Q: Which surface of the target, glutaredoxin, does this nanobody cover?

The target sequence is: MPAIDIYTQPGCPYCIRAVRLLTQKGVPFNEINAPHGTPERAESTSRSGGRTTVPQIFIDNTPIGGCDDLMALERAGRLDTLLGKD

The starting nanobody is: EVQLVESGGGLVQPGGSLRLSCTTSTSLSSLSYLGWYRQAPGKQRELVASIIRSGITLYADSMKGRFTISRDNARNTVFLEMNNLTTEDTAVYYCNAIEPLSIDDDVAYWGQGTQVTVSS

Modelled complex:
């Protein structure tokens, strides 16, 4: 089972969309509340190589990107492989 | 609308090498996903290699170690370097890209394909 982290903040439509997709996949994931100015946002920025926005998604510590990157993987049929489902 | 133009295909002997190119009409940073697929006669289109915007590459298991995907952001070009080719690699190779447009919308683009033929 891959380790999945997603950094989010309250009221973020892209975060809600990304969390919904991960939930629909039925895999366990760790949602980390990371509002601007928190240590968690700083962690997200460091792990992603400088991306300051949310969401930021990591699969086995590999930075995937944000919501649109996750959706592109789903459209391409590659997300299930990264999530360890096939 | 994003246009994808493949080149670099051709006839090669078994054990040979080819480098395919795919030039995009937009910045590669605007595309969340870039991929190479192939389709042999009578078979379904299958993934060869892909690269996401963050730089992570994904390869089909059968291609691992022989094929390398890479990109040149300055030239809006994605490459597929193919080594140690066999007749089983004969196919039309297609470039694929996914462009995000909005929170719930993206668009997939495909090139017209470039033929690779491995024959002695």
């Amino acid at each position: 089972m891959p380790a999945i982290d997603i950094y989010t903040q309250p009221g973020c439509p892209y975060c809600i969309r990304a969390v919904r997709l991960l939930t629909q996949k039925g895999v366990p994931f760790n949602e980390i509340n990371a509002p601007h100015g928190t240590p968690e946002r700083a962690e997200s920025t460091s792990r992603s190589g400088g991306r300051t926005t949310v969401p930021q998604i990591f699969i086995d510590n590999t930075p995937i990107g944000g919501c649109d990157d996750l959706m592109a993987l789903e459209r391409a049929g590659r997300l299930d492989t990264l999530l360890g489902k096939d | 609308e994003v246009q994808l133009v493949e080149s670099g295909g051709g006839l090669v002997q078994p054990g040979g090498s080819l480098r395919l190119s795919c030039t995009t009409s937009t910045s590669l940073s605007s595309l969340s996903y870039l991929g190479w697929y192939r389709q042999a006669p009578g078979k379904q289109r299958e993934l060869v290699a892909s690269i996401i915007r963050s730089g992570i590459t994904l390869y089909a298991d059968s291609m691992k170690g022989r094929f390398t995907i890479s990109r040149d952001n300055a030239r809006n070009t994605v490459f597929l370097e193919m080594n140690n080719l066999t007749t089983e690699d004969t196919a039309v190779y297609y470039c694929n890209a996914i462009e995000p447009l909005s929170i719930d919308d993206d668009v997939a683009y495909w090139g017209q394909g470039t033929q690779v033929t491995v024959s002695s």

A: It covers a mostly helical face and the neighboring strand, T62 to G65. The target offers nonpolar I64, A72, L73, A76 and L82, bordered by charged R17, D69, R75 and R78. All structures and binding effects here are computed, with nothing measured. Numbering is sequential along each chain, without an antibody scheme.

Q: Would I56T+V107F be worth keeping in the binder?

A: Yes, predicted binding improves, and this variant becomes the baseline. In CDR2, T56 rests against target T62 as isoleucine did and adds a hydrogen bond to the backbone of target P63. In CDR3, position 107 only grazes target R75 before and after. The new bond is a plausible cause, though the mutations are not separated.

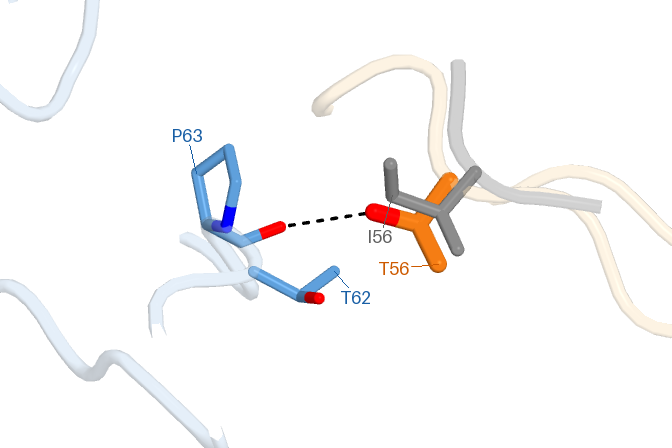
I56T beside target T62 and P63, with the old side chain gray, the new one orange and target residues blue. The close-ups each come from a single predicted structure, whose polar contacts are dashed; the text follows the consensus of the predictions, so the two can differ.

Q: Is S54R+L58F an upgrade or a downgrade?

A: A large predicted downgrade, so the baseline stays. In CDR2, S54 hydrogen-bonds to the backbone of target P63, and L58 lies against target R78 and L82. The variant has no reliable placement, so its contacts are unknown. Arginine may be crowded there or repelled by target R51.

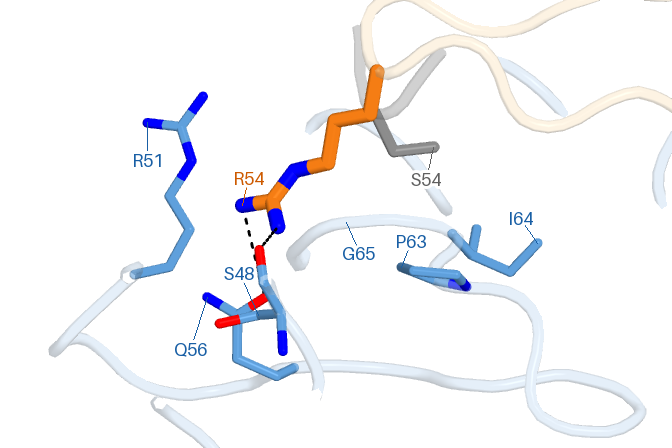
S54R with target S48, R51, Q56, P63, I64 and G65.

Q: Does I103Y+F107P push affinity up or down?

A: Sharply down in the prediction, and both are dropped. I103 in CDR3 sits against target P13, Y14 and R17, while F107 skims target R75. No convincing complex emerges. Tyrosine could be too bulky, or proline could distort the loop.

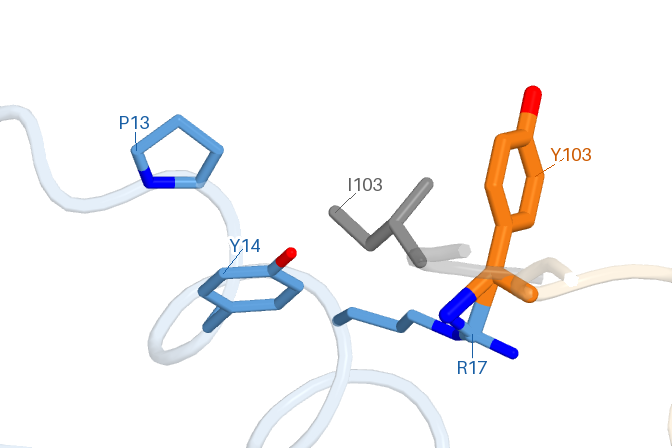
I103Y with target P13, Y14 and R17.

Q: What's the binding verdict on R53H+L58R?

A: Unfavorable, with much weaker binding expected. R53 in CDR2 forms a salt bridge with target D69, despite lying near positive target R51, and mostly neutral histidine would probably lose that pairing. Replacing L58 with arginine could also put a like charge beside target R78. Both ideas are inferences, since the variant's position is uncertain.

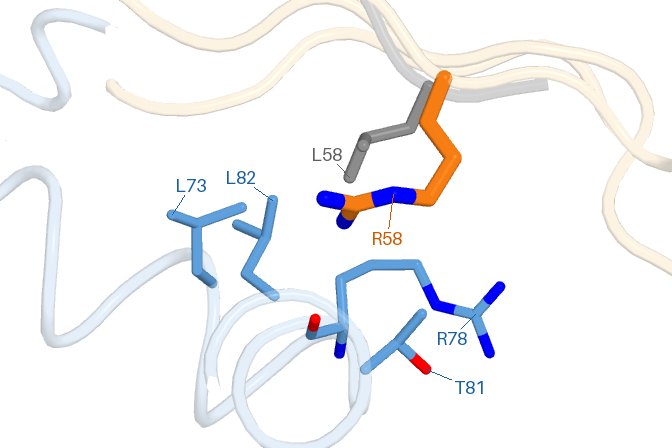
L58R, laid onto the baseline's pose, with target L73, R78, T81 and L82.

Q: Would R53S+I98F be worth adopting?

A: No, modelled binding falls steeply. Serine cannot reproduce the salt bridge from R53 to target D69. I98 in CDR3 fits against target A72, R75 and A76, a helix surface where a rigid ring may sit poorly. With no dependable structure, either mutation could be responsible.

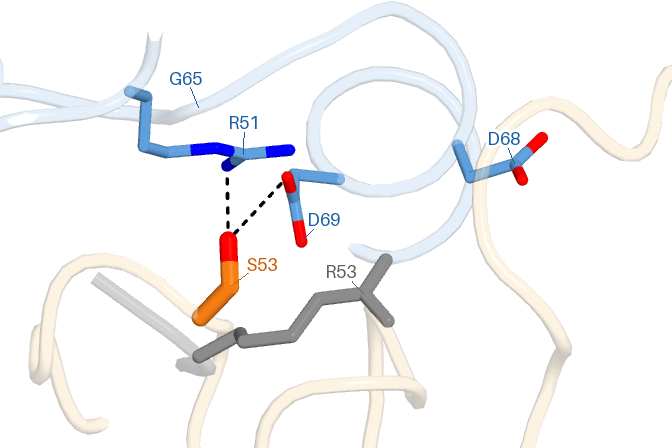
R53S with target R51, G65, D68 and D69.

Q: Is S54H+I98R a step forward or back?

A: A long step back, by prediction. It removes the serine that bonds to target P63 and trades the nonpolar I98 for a positive charge near target R75. Crowding and repulsion are both plausible, but the new contacts cannot be established.

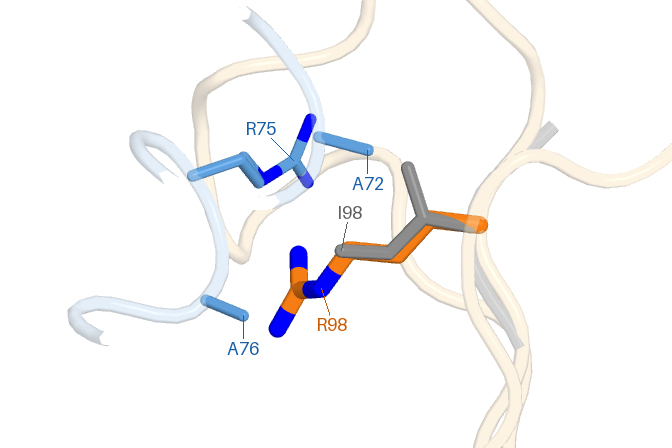
I98R, overlaid on the baseline's pose, with target A72, R75 and A76.

Q: Which way does Y33I+I98Y move affinity?

A: Predicted affinity drops a long way. Y33 in CDR1 lies against target A76 and R78, and I98 also meets target A76. Moving the aromatic ring from one position to the other leaves no trustworthy binding arrangement, suggesting that shape matters here as well as nonpolar character.

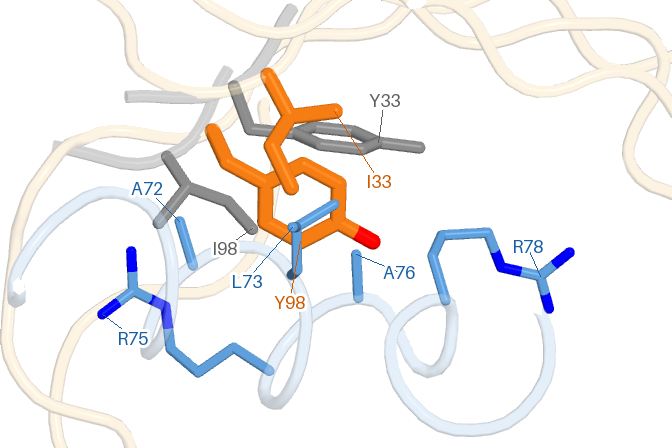
Y33I+I98Y with target A72, L73, R75, A76 and R78.

Q: What's the verdict on S54V?

A: Favorable, with much stronger computed binding, and it joins the baseline. Position 54 gives up its hydrogen bond to the backbone of target P63 and instead nestles against target R51, P63 and I64. This single mutation earns the credit. A compact nonpolar group probably gains more by covering that surface than serine gains from a bond that water can also supply.

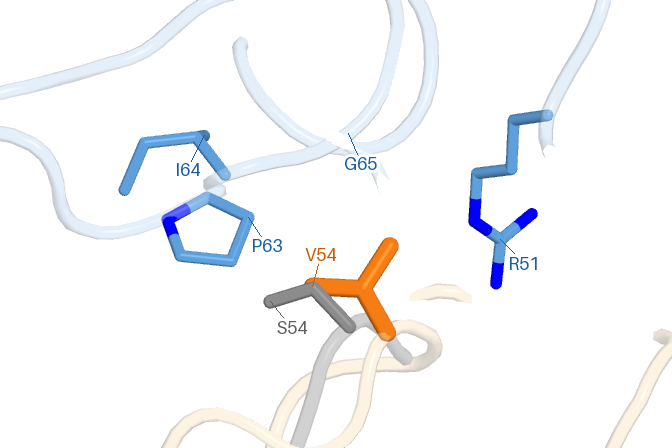
S54V with target R51, P63, I64 and G65.

Q: Is S30R+D106A worth keeping?

A: Not especially; predicted binding barely changes, and the baseline stays. Position 30 in CDR1 has no lasting target contact either way. D106 in CDR3 engages target R75 through packing, a salt bridge and a backbone hydrogen bond, whereas alanine hardly reaches it. Those interactions may bring little net benefit, unless S30R offsets their loss.

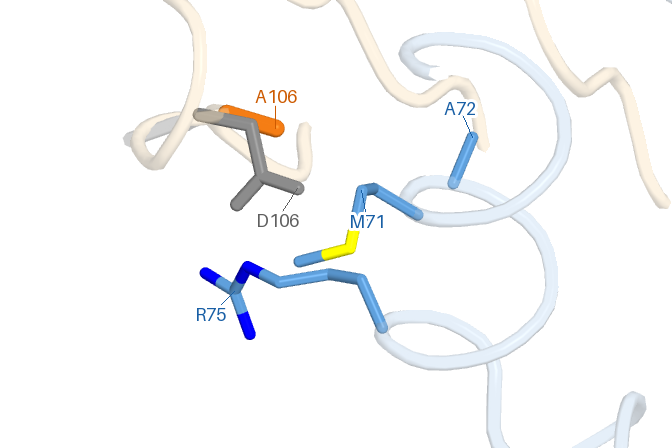
D106A with target M71, A72 and R75.

Q: Is L58Y an upgrade or a downgrade?

A: Neither; it is a sideways move in the prediction and is set aside. Leucine and tyrosine both lean on target L82, so the ring appears to fit without adding much.

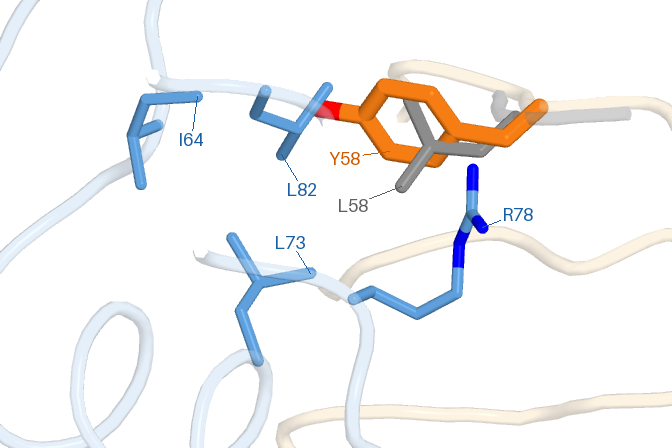
L58Y with target I64, L73, R78 and L82.

Q: Does V54T+F107W raise or lower affinity?

A: It greatly lowers expected affinity. Threonine puts a hydroxyl where V54 meets target R51, P63 and I64, and tryptophan enlarges a residue that only brushes target R75. The variant cannot be placed with confidence. Burying a hydroxyl may be costly, but serine allowed a bound structure earlier, so polarity alone is an incomplete explanation.

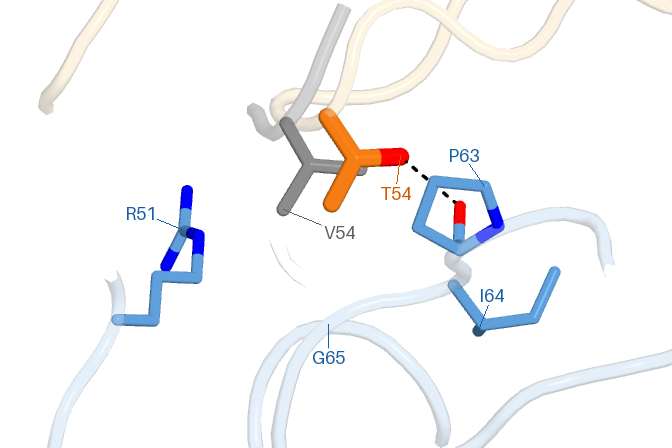
V54T with target R51, P63, I64 and G65.

Q: How does binding fare with L58Y+D106Q?

A: Favorably: it is predicted to strengthen, and both mutations enter the baseline. Position 58 trades its contact with target L82 for a hydrogen bond to target R78. Q106 loses the salt bridge to target R75 but keeps the packing and backbone hydrogen bond, and also reaches target M71. Since L58Y alone changes little, the gain seems to need glutamine, by itself or together with tyrosine.

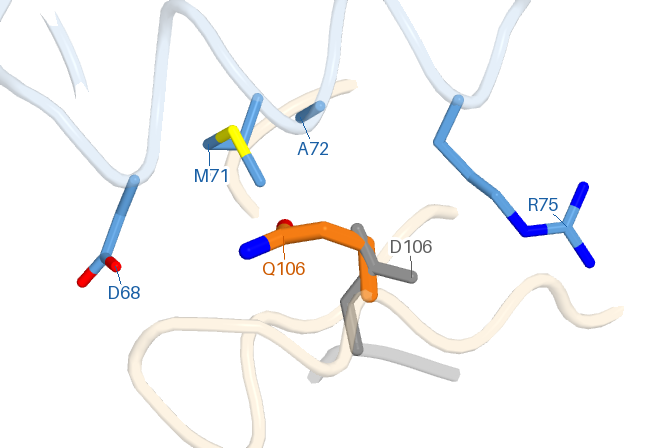
D106Q with target D68, M71, A72 and R75.

Q: Would Y33H be worth adopting?

A: No, predicted binding declines severely. Y33 now spans target L73, A76 and R78, and histidine yields no credible complex. Its smaller, more polar ring probably covers that patch poorly.

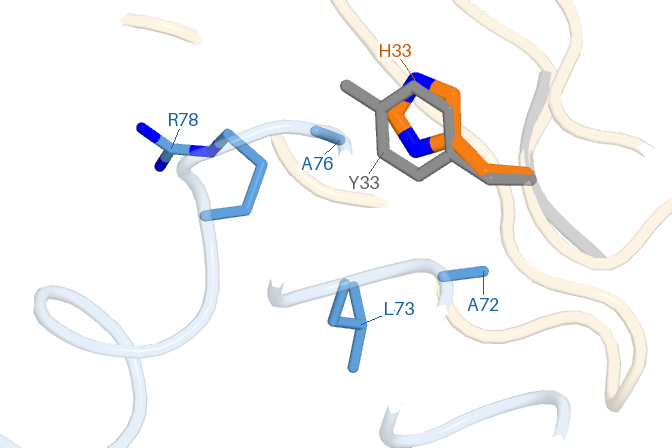
Y33H, laid onto the baseline's pose, with target A72, L73, A76 and R78.

Q: Is Y33E+I52E a step up or down?

A: A big step down, as modelled. It removes that same tyrosine along with I52 in CDR2, which covers target I64 and L73. The new geometry is unresolved, but burying negative charges against nonpolar residues would likely cost more than target R78 could repay.

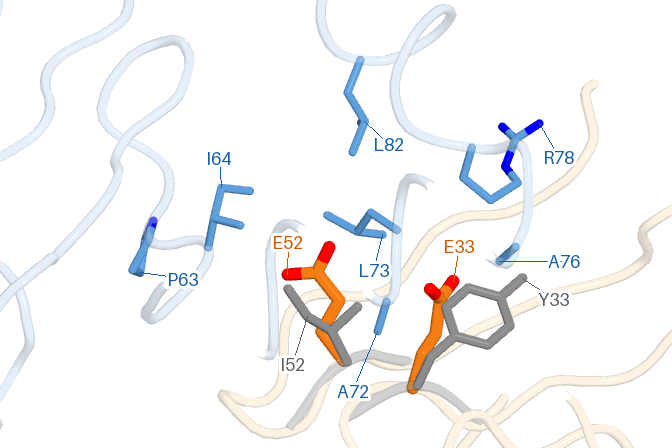
Y33E+I52E with target residues including I64, L73, A76 and R78.

Q: Does S32A+I52L push affinity up or down?

A: Up, according to the prediction, and both are carried forward. In CDR1, A32 replaces serine's hydrogen bond to target D69 with simple packing. L52 touches target I64 and L73 just as isoleucine did, while binder I103 loses contact with target P13. A subtly better fit is possible, but the contacts do not explain the gain.

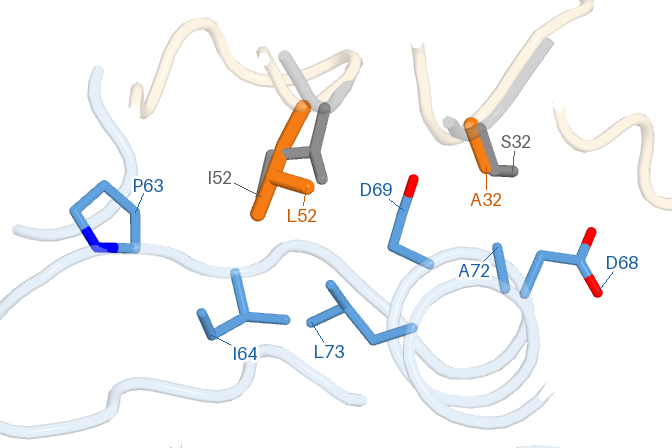
S32A+I52L with target P63, I64, D68, D69, A72 and L73.

Q: What's the binding verdict on Y58M+Q106W?

A: Unfavorable, with weaker computed binding, so neither is kept. Y58 rests on target L82 in this baseline, and methionine adds target L73. W106 still lies against target R75 but loses the backbone hydrogen bond and the contact with target M71, while binder I98 slips off target A76. These losses may outweigh anything methionine adds.

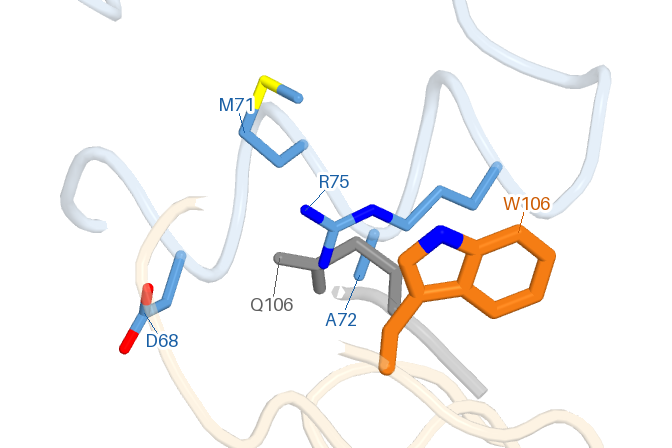
Q106W with target D68, M71, A72 and R75.

Q: Would I98A+I103L be worth keeping?

A: No, binding is predicted to be far weaker. Alanine would cover less of target A72, R75 and A76 than I98 does, and leucine changes the shape presented to target Y14 and R17. No reliable arrangement is found, and the two effects cannot be separated.

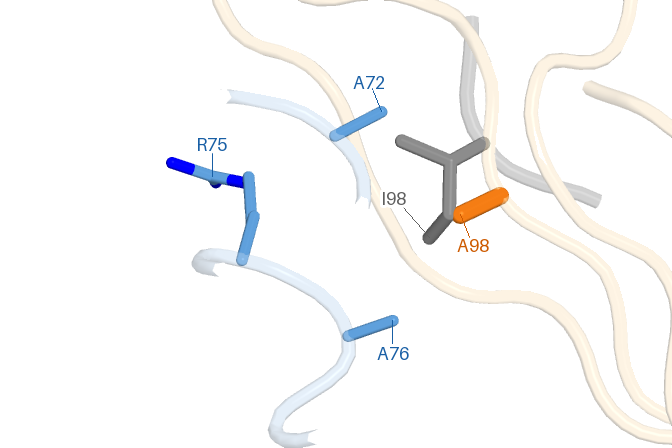
I98A with target A72, R75 and A76.

Q: Which design comes out best overall?

A: The one carrying S32A+I52L+S54V+I56T+L58Y+D106Q+V107F. It is predicted to bind far better than the start, with a confidently modelled interface.

Its sequence is: EVQLVESGGGLVQPGGSLRLSCTTSTSLSSLAYLGWYRQAPGKQRELVASILRVGTTYYADSMKGRFTISRDNARNTVFLEMNNLTTEDTAVYYCNAIEPLSIDDQFAYWGQGTQVTVSS

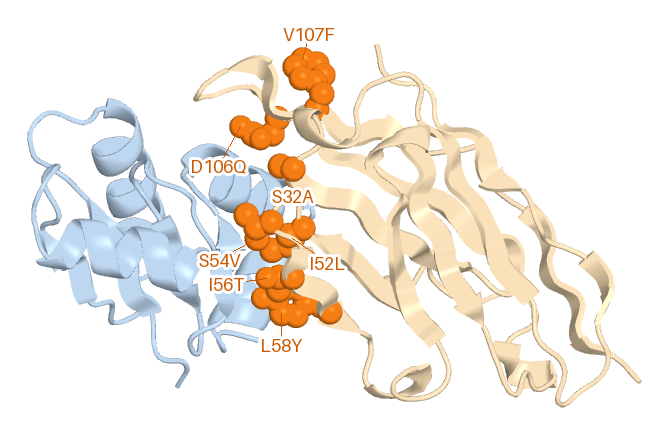
The final complex, with the target pale blue, the binder pale orange and side chains that differ from the start as orange spheres.

Q: What does this target want from a binder?

A: The predictions favor closely fitting nonpolar side chains at the center. Binder V54, the clearest single gain, meets target R51, P63 and I64. L52 covers target I64 and L73, Y33 spans target L73, A76 and R78, and I98 lies along target A72, R75 and A76.

Around them, the favored design has T56 bonding to the target's P63 backbone, a small A32 beside target D69, and neutral Q106 against target M71 and R75. Binder R53 and D104 pair with target D69 and R17 respectively, and I103 rests on target Y14 and R17. Binder position 58 accepts leucine or tyrosine.

The predictions argue against replacing binder Y33, putting charges into the central patch, placing large residues at 54, resizing I98 or giving up R53. Apart from Y33H, those warnings come from paired mutations, so they are less certain for any one position.